Substitutions in a nanobody designed against nucleoid-associated protein F4048_01025

The target was the nucleoid-associated protein F4048_01025 from Gammaproteobacteria.

Target sequence: MKKINDLGDFLGQAQQMQAHMQQLQSEITKTEVVGESGAGLVRLTMNGAHEVLKVSVDPSLMNPEESEILEELIAAAANDAARRVEAAHQKKMSEMAGGLGGLGGLARKLSG

Starting nanobody, numbered sequentially along the chain: QVQLQESGGGLVQAGGSLRLSCAASGSISGKDYVGWYRQAPGKQREFVAISKSPLLFQAGSVKGRFTISRDNAKNTVYLQMNSLEPEDTAVYYCNVQQKSQEYWGQGTQVTVSA

Predicted structure:
């Protein structure tokens, strides 16, 4: 049986956790990374939702004779961007865990 | 962790040739990107050549004169430089990219006199 003061404490902490989770989700989605291949010959910008926002290709690769290496470099840049997004997610989750020590306990109680 | 050491630089007259070598401390496979970059004083580092077996690509300014190659059994990357011109004067850097990890050498000076 929870007392009325205990319920008010849980609701307040739950609201604070929800606001923090919404901010984390927004930060993750807004995060942009640049994946690269060929030390910058191809650069690919990706956000935390894994949307590709831009691809930049060195002009020297823009001819039919170089299509095969260009295709390889684009794939590599996309994979590099995806790995950078995952690293950024892991960093944000780690920072959240460190900053939410008290709220982490409440989250486990509510989600059971 | 791959360490790279370039060698073969030096002073050469215009029209001459040099062969740069880049020894890697770890294994290099055909799936790895290997490349050569150069930086002249006061300029940004610029692309020279890159390879992912069997594909090769050289910058337009050196196409037909420079050739990148590698010997994966010796973990060594090469740059054959022919018909050298004074504007080729720069520090040449070896680069190896294995997935998302990128390694650079210390560089070797190439100086082409008129």
């Amino acid at each position: 049986m929870k007392k009325i003061n205990d319920l008010g404490d849980f609701l307040g902490q739950a609201q604070q956790m929800q606001a923090h989770m919404q901010q984390l989700q927004s930060e993750i989605t807004k995060t942009e990374v640049v994946g690269e291949s060929g030390a910058g010959l191809v650069r690919l910008t990706m956000n935390g939702a894994h949307e590709v926002l831009k691809v930049s290709v060195d002009p020297s690769l823009m001819n039919p004779e170089e299509s095969e290496i260009l295709e390889e470099l684009i794939a590599a840049a996309a994979n590099d961007a995806a790995r950078r997004v995952e690293a950024a997610h892991q960093k944000k989750m780690s920072e959240m865990a460190g900053g939410l020590g008290g709220l982490g306990g409440l989250a486990r109680k509510l989600s059971g | 962790q791959v360490q790279l050491q370039e060698s073969g630089g030096g002073l050469v007259q215009a029209g001459g040739s040099l062969r740069l070598s880049c020894a890697a401390s770890g294994s290099i496979s055909g799936k790895d990107y290997v490349g050569w970059y150069r930086q002249a004083p006061g300029k940004q580092r610029e692309f020279v050549a890159i390879s992912k077996s069997p594909l090769l690509f050289q910058a337009g300014s050196v196409k037909g004169r420079f050739t990148i190659s590698r010997d994966n059994a010796k973990n060594t990357v090469y740059l054959q430089m022919n018909s050298l011109e004074p504007e080729d004067t720069a520090v040449y850097y070896c680069n190896v990219q294995q997935k998302s990890q990128e390694y650079w050498g210390q560089g070797t000076q190439v100086t082409v006199s008129a």

Every structure was predicted, and every effect judged by scoring the modelled interface, with nothing measured in a laboratory.

The first variant, L55I/F57M in the nanobody's CDR2 loop, ranked worse than the starting design. L55 had rested against E68 and I69 of a target helix, while F57 had covered the target's S60, L61, E66 and I69. Both replacements were hydrophobic but differently shaped, and the variant could not be placed reliably on the target. Neither substitution could be blamed alone, and the starting design remained the incumbent.

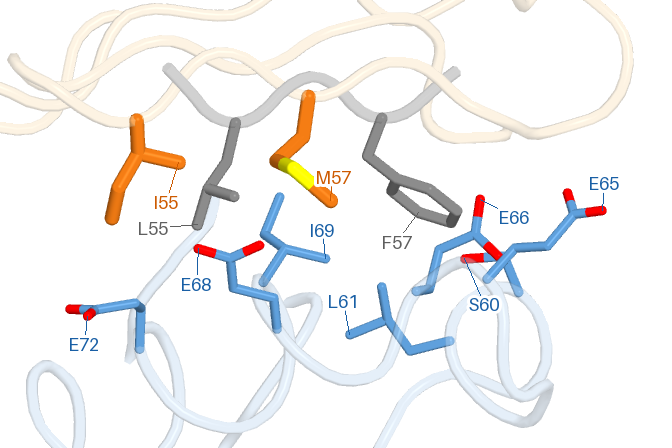
L55I/F57M near target S60, L61, E66, E68 and I69, with old side chains in gray, new ones in orange and target residues in blue. These views use one predicted model apiece and draw its polar contacts as dashes; the discussion ignores those that don't recur across predictions.

K52S, also in CDR2, underperformed the incumbent in silico. The lysine had lain along the target's E72 and formed a salt bridge with it. Serine offered neither the reach nor the charge for that pairing, a likely reason for the decline, although the new complex was too uncertain to inspect. K52 was kept.

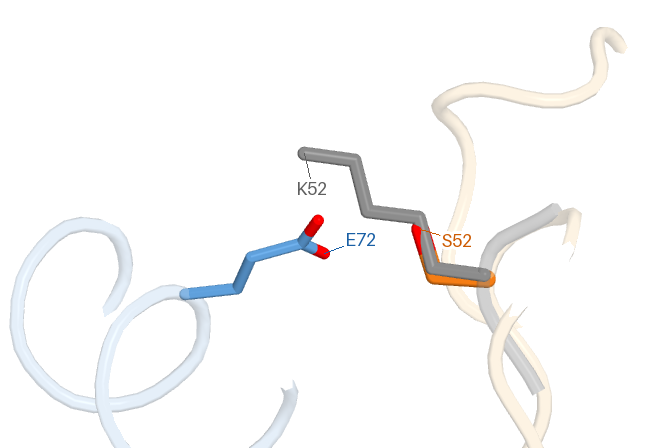
K52S beside target E72.

L55A/F57G/K99R/E102Q was far superior by the score and became the incumbent. In CDR2, A55 preserved the packing against target E68 and I69, whereas G57 gave up the broad contact of phenylalanine and only grazed E66 and I69. Nearby, the binder's F47 gained contact with target S60, and its I50 with target L73, suggesting that a less bulky loop let neighbouring residues settle onto the surface.

In CDR3 of the same variant, R99 lay against target R83 despite their like charges, while the binder's S100 lost its packing on that residue. Q102 stayed at the margin, near target G38 and A39. All four substitutions were carried forward, their separate contributions unresolved.

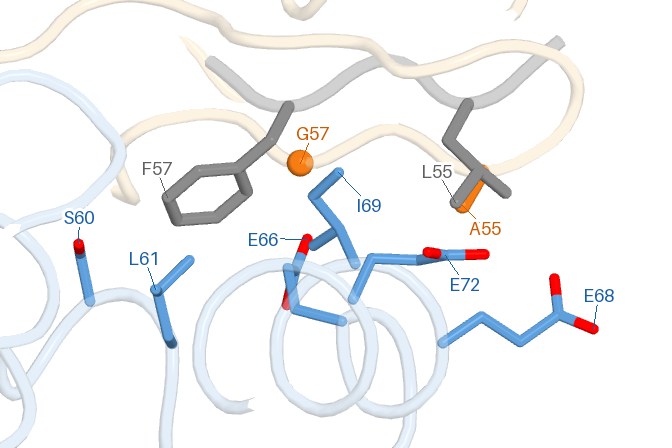
L55A/F57G with target S60, L61, E66, E68, I69 and E72.

The charge reversal R99E ranked worse than the new incumbent. Glutamate still lay against the target's R83 and replaced a close pair of positive charges with a salt bridge, ordinarily a favourable exchange. The contacts therefore did not explain the result, and arginine was retained.

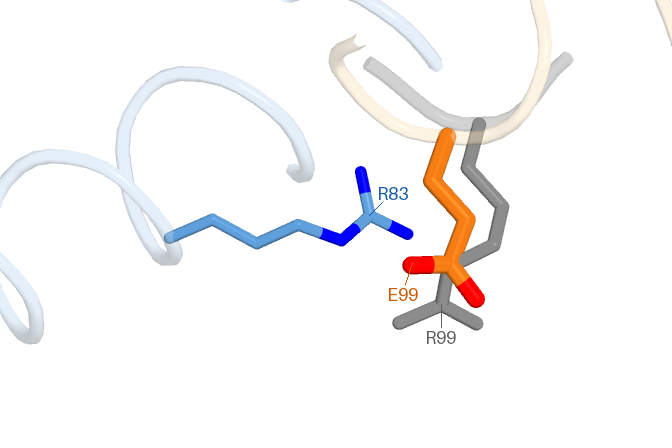
R99E beside target R83.

With K52P, the design underperformed in silico by a wide margin, and no dependable arrangement of the complex emerged. Like serine, proline could not reproduce the lysine's salt bridge to target E72. Its ring also restricts the backbone and removes an amide hydrogen, which may have disturbed CDR2 and added to the penalty.

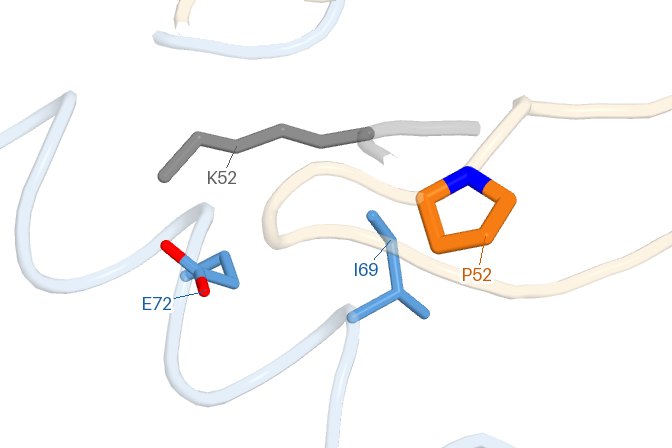
K52P near target I69 and E72, with the variant laid onto the earlier design's pose.

Q97R, in CDR3, was far inferior by the score. Glutamine had fitted against the target's S37 and made a hydrogen bond to the backbone of G38, where a strand gave way to a loop. The prediction left the variant's position unsettled, but a longer, positively charged side chain was plausibly hard to accommodate so close to the target's main chain. Q97 stayed.

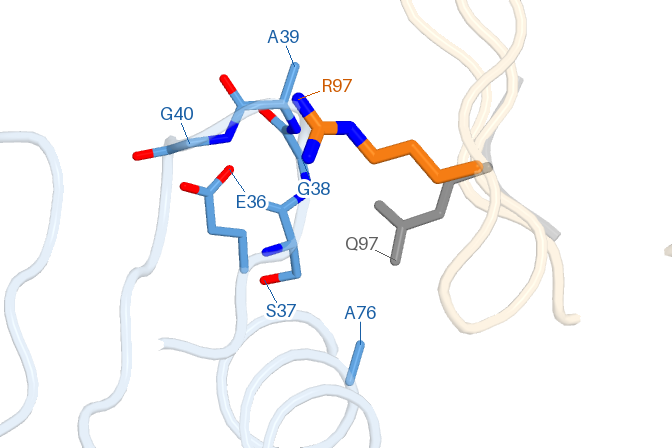
Q97R near target E36 to G40 and A76, with the variant superimposed on the earlier design's pose.

G57I ranked far worse than the incumbent, although isoleucine restored packing against target S60, L61, E66 and I69. Elsewhere, the binder's Y33 lost contact with target A76 and traded its hydrogen bond to the E72 backbone for one to the side chain. The binder's I50 parted from target L73, while its Q102 gained a hydrogen bond to the backbone of target A39. Bulk at position 57 seemed to buy local contact at the expense of hydrophobic packing along the helix, and glycine was kept.

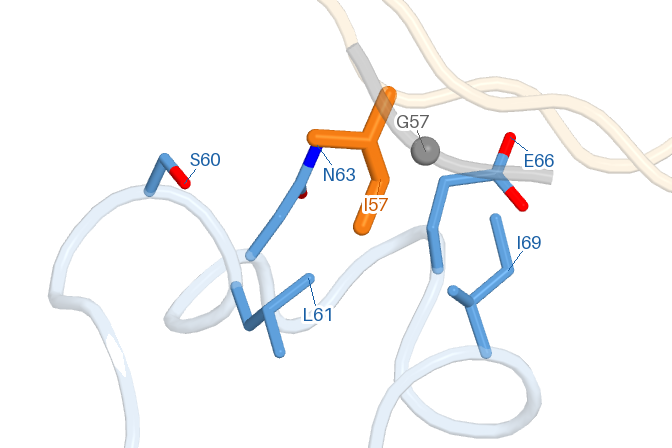
G57I among target S60, L61, N63, E66 and I69.

At the adjacent position, Q58Y outperformed the incumbent in silico and replaced it. Glutamine had only brushed the target's S60 and E66, whereas Y58 formed a hydrogen bond to E66 through its own backbone. Because that bond did not involve the ring or its hydroxyl, tyrosine probably helped indirectly, by influencing how this stretch of CDR2 lay.

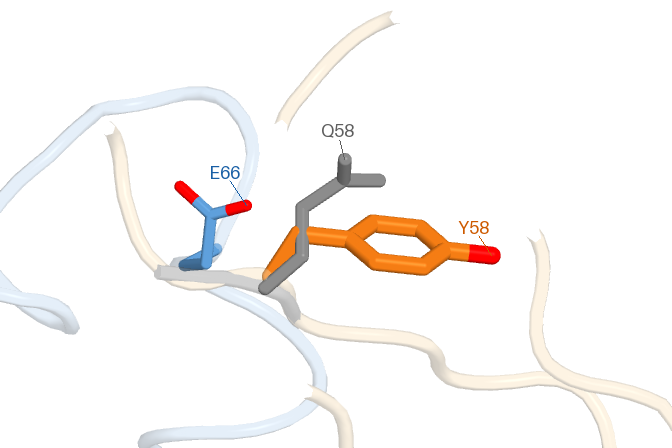
Q58Y beside target E66.

G57P proved far inferior by the score and was discarded. Glycine had made only glancing contact with target E66 and I69, so there was little direct interaction to lose, yet the proline variant had no well-defined placement. Together with the isoleucine result, this suggested that the position was best served by glycine's small size, its backbone freedom, or both.

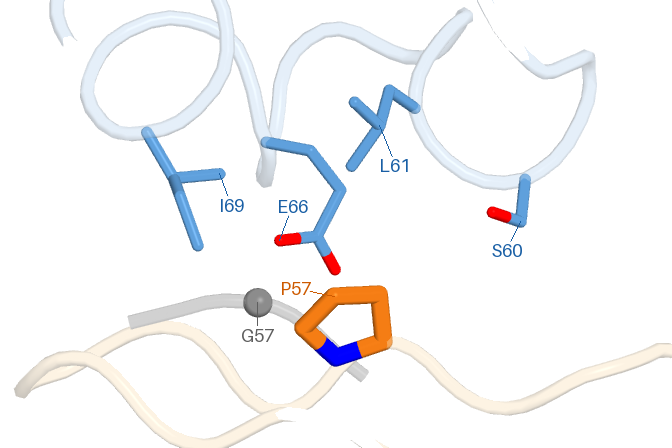
G57P with target S60, L61, E66 and I69.

The double substitution L56P/A59P underperformed heavily in silico. Both original residues had been peripheral, with L56 skimming the target's E65, E66 and I69, and A59 skimming its S60. The variant's contacts could not be read with confidence. Distortion of the CDR2 backbone was a more plausible cause than lost packing, though either proline or both could have been responsible.

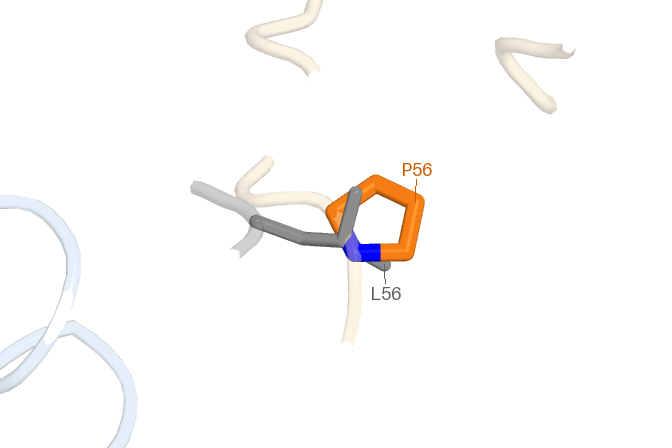
L56P, with no target residue close enough to be drawn.

Y33N/I50L ranked worse and was not adopted. In CDR1, Y33 had spread across I69, E72, L73 and A76 of the target helix and bonded to the E72 backbone, whereas asparagine reached only L73. L50 kept the isoleucine's contacts with target L41 and I69 but lost L73, and the binder's S100 lost its hydrogen bond to target R83. New contacts from the binder's Y37, F47 and Q97 did not compensate. Thinner coverage of the helix was the likely cost, although the two substitutions were not separated.

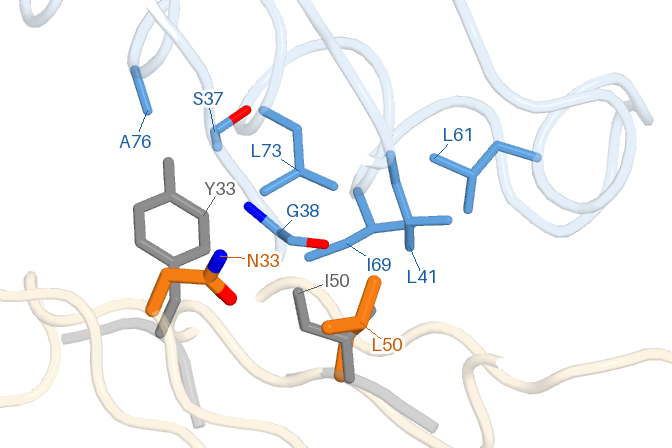
Y33N/I50L with target residues including L41, I69, L73 and A76.

Y33F/Q102Y was superior by the score and took over as the incumbent. Phenylalanine maintained the packing across target I69, E72, L73 and A76 without the tyrosine's hydrogen bond, implying that the ring mattered more than the hydroxyl. In CDR3, Y102 turned a faint contact into packing against target A39 and a hydrogen bond to its backbone. The binder's I50 meanwhile lost contact with target L73. The added hold on the target loop offered a reasonable explanation, but the gain belonged to the pair.

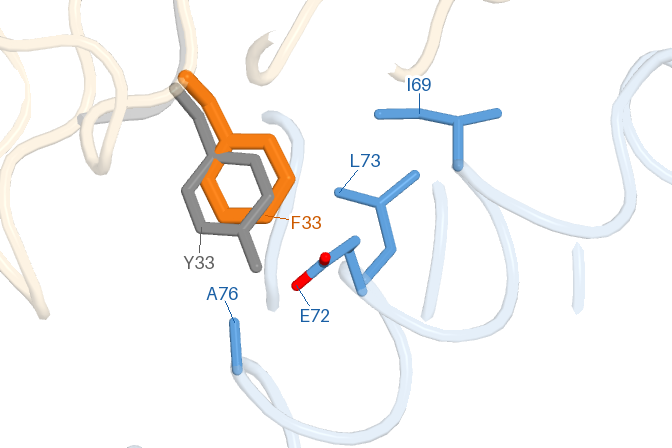
Y33F against target I69, E72, L73 and A76.

A55G/G57A/Y58F/Y102S underperformed in silico. G55 largely lost the alanine's contact with target E68 and I69, and F58 lacked the backbone hydrogen bond to target E66, although A57 now touched that glutamate. In CDR3, S102 made no lasting contact where tyrosine had engaged target A39, and R99 no longer lay against target R83. With losses in both loops, no single cause could be assigned, and the incumbent stood.

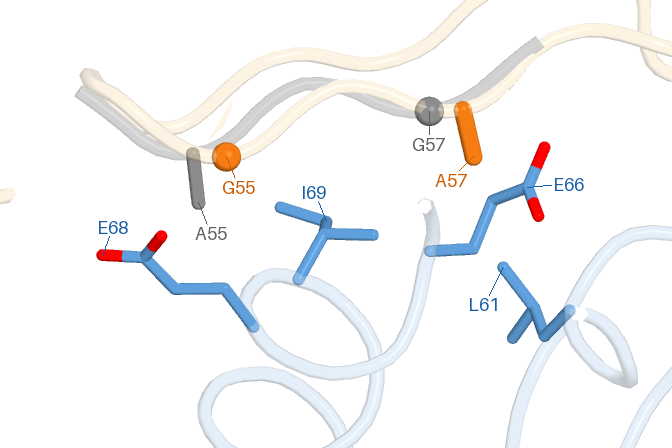
A55G/G57A near target L61, E66, E68 and I69.

The CDR2 variant S51K/L56E/G57M/Y58R was inferior by the score. K51 and E56 stayed on the fringe of the interface. M57 reached target L61, N63, E66 and I69, and R58 added a salt bridge to E66 while keeping the backbone hydrogen bond. However, the binder's K63 lost its own salt bridge to E66, and its I50 lost contact with target L41. The arginine may merely have displaced an existing partner, and bulk at position 57 again coincided with lost packing elsewhere. None of these substitutions was kept.

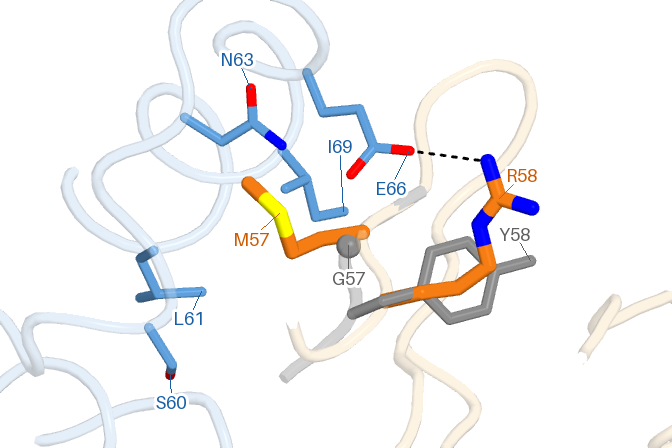
G57M/Y58R with target S60, L61, N63, E66 and I69.

A55G/L56R ranked about level with the incumbent, which was retained. G55 made only slight contact with target E68 and I69, and R56, like the leucine before it, hovered near E65, E66 and I69 without forming a salt bridge. The binder's K63 lost its pairing with target E65. Unless opposing effects cancelled, the alanine's methyl group contributed little, and simply placing a positive charge near the acidic loop brought no benefit.

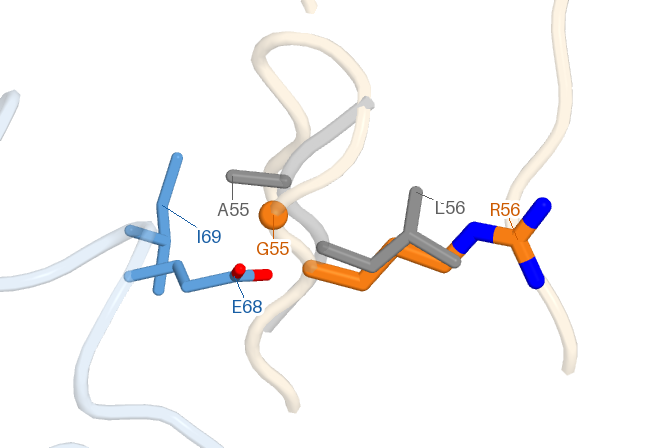
A55G/L56R near target E68 and I69.

G30T/L56S/Q97E/S100G performed much like the incumbent in silico and was not carried forward. Position 30 still had no steady contact, and position 56 remained marginal. E97 reproduced the glutamine's contacts with target S37 and the G38 backbone, consistent with a site that suited this side-chain shape better than arginine's. G100 surrendered the serine's hydrogen bonds to target D80 and R83, but the binder's R99 exchanged its packing on R83 for a backbone hydrogen bond, perhaps offsetting the loss.

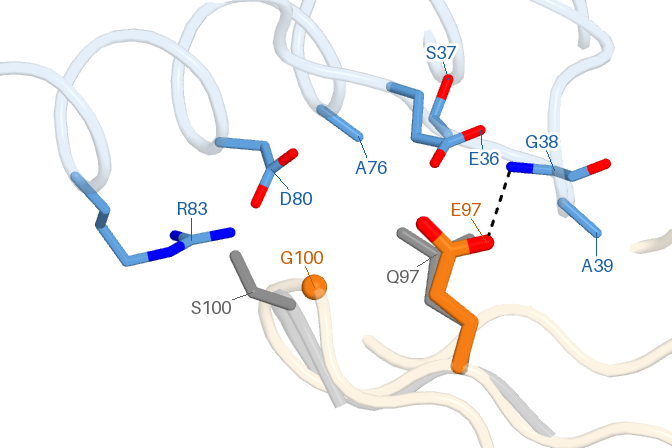
Q97E/S100G with target E36 to A39, A76, D80 and R83.

Y102H was roughly equivalent by the score, leaving the incumbent in place. Histidine kept the packing against target A39 and lost the hydrogen bond to its backbone, but gained both packing and a hydrogen bond at target E36. Either polar aromatic ring appeared able to serve this edge of the site.

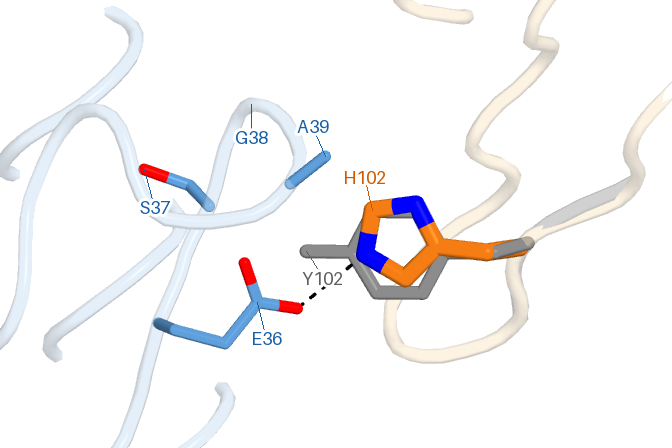
Y102H beside target E36, S37, G38 and A39.

The best design overall was thus the incumbent established by Y33F/Q102Y. It differed from the starting nanobody by Y33F/L55A/F57G/Q58Y/K99R/E102Y, ranked far better than that design, and had a confidently predicted interface.

Final sequence: QVQLQESGGGLVQAGGSLRLSCAASGSISGKDFVGWYRQAPGKQREFVAISKSPALGYAGSVKGRFTISRDNAKNTVYLQMNSLEPEDTAVYYCNVQQRSQYYWGQGTQVTVSA

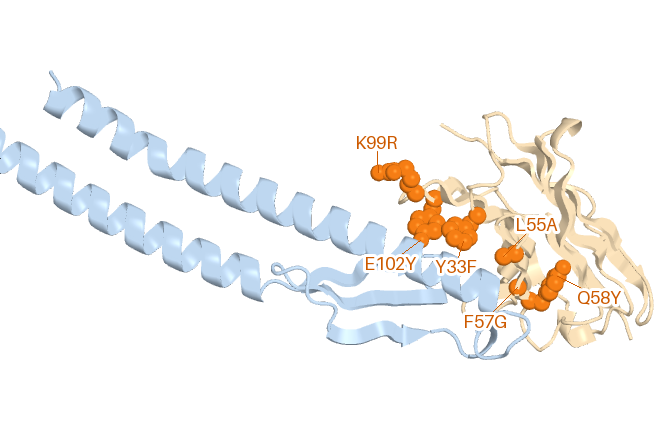
The whole final complex, with the target in pale blue, the binder in pale orange and side chains that differ from the start as orange spheres.

Against this target, the predictions favoured a binder that covered the helical face from I69 to A76 while also engaging the loop around G38 and A39. On the helix, they favoured an aromatic ring at binder position 33 and a lysine at 52 to pair with target E72. At the loop, they favoured a side chain of glutamine's size at binder position 97 and a polar aromatic, tyrosine or histidine, at 102. The binder's Y37 and W104 also met target A39, and its F47 and I50 met target L41, although none of these was tested alone.

In CDR2, the preferred combination was a small residue at 55, glycine at 57 and tyrosine at 58, with the nearby framework K63 pairing with target E65 and E66. Opposite target R83, arginine at 99 was preferred to glutamate. The predictions argued against prolines in CDR2, bulk at 57, arginine at 97 and, less certainly, a small polar residue at 33. Added contacts or complementary charges did not by themselves improve predicted binding, particularly when packing elsewhere was lost.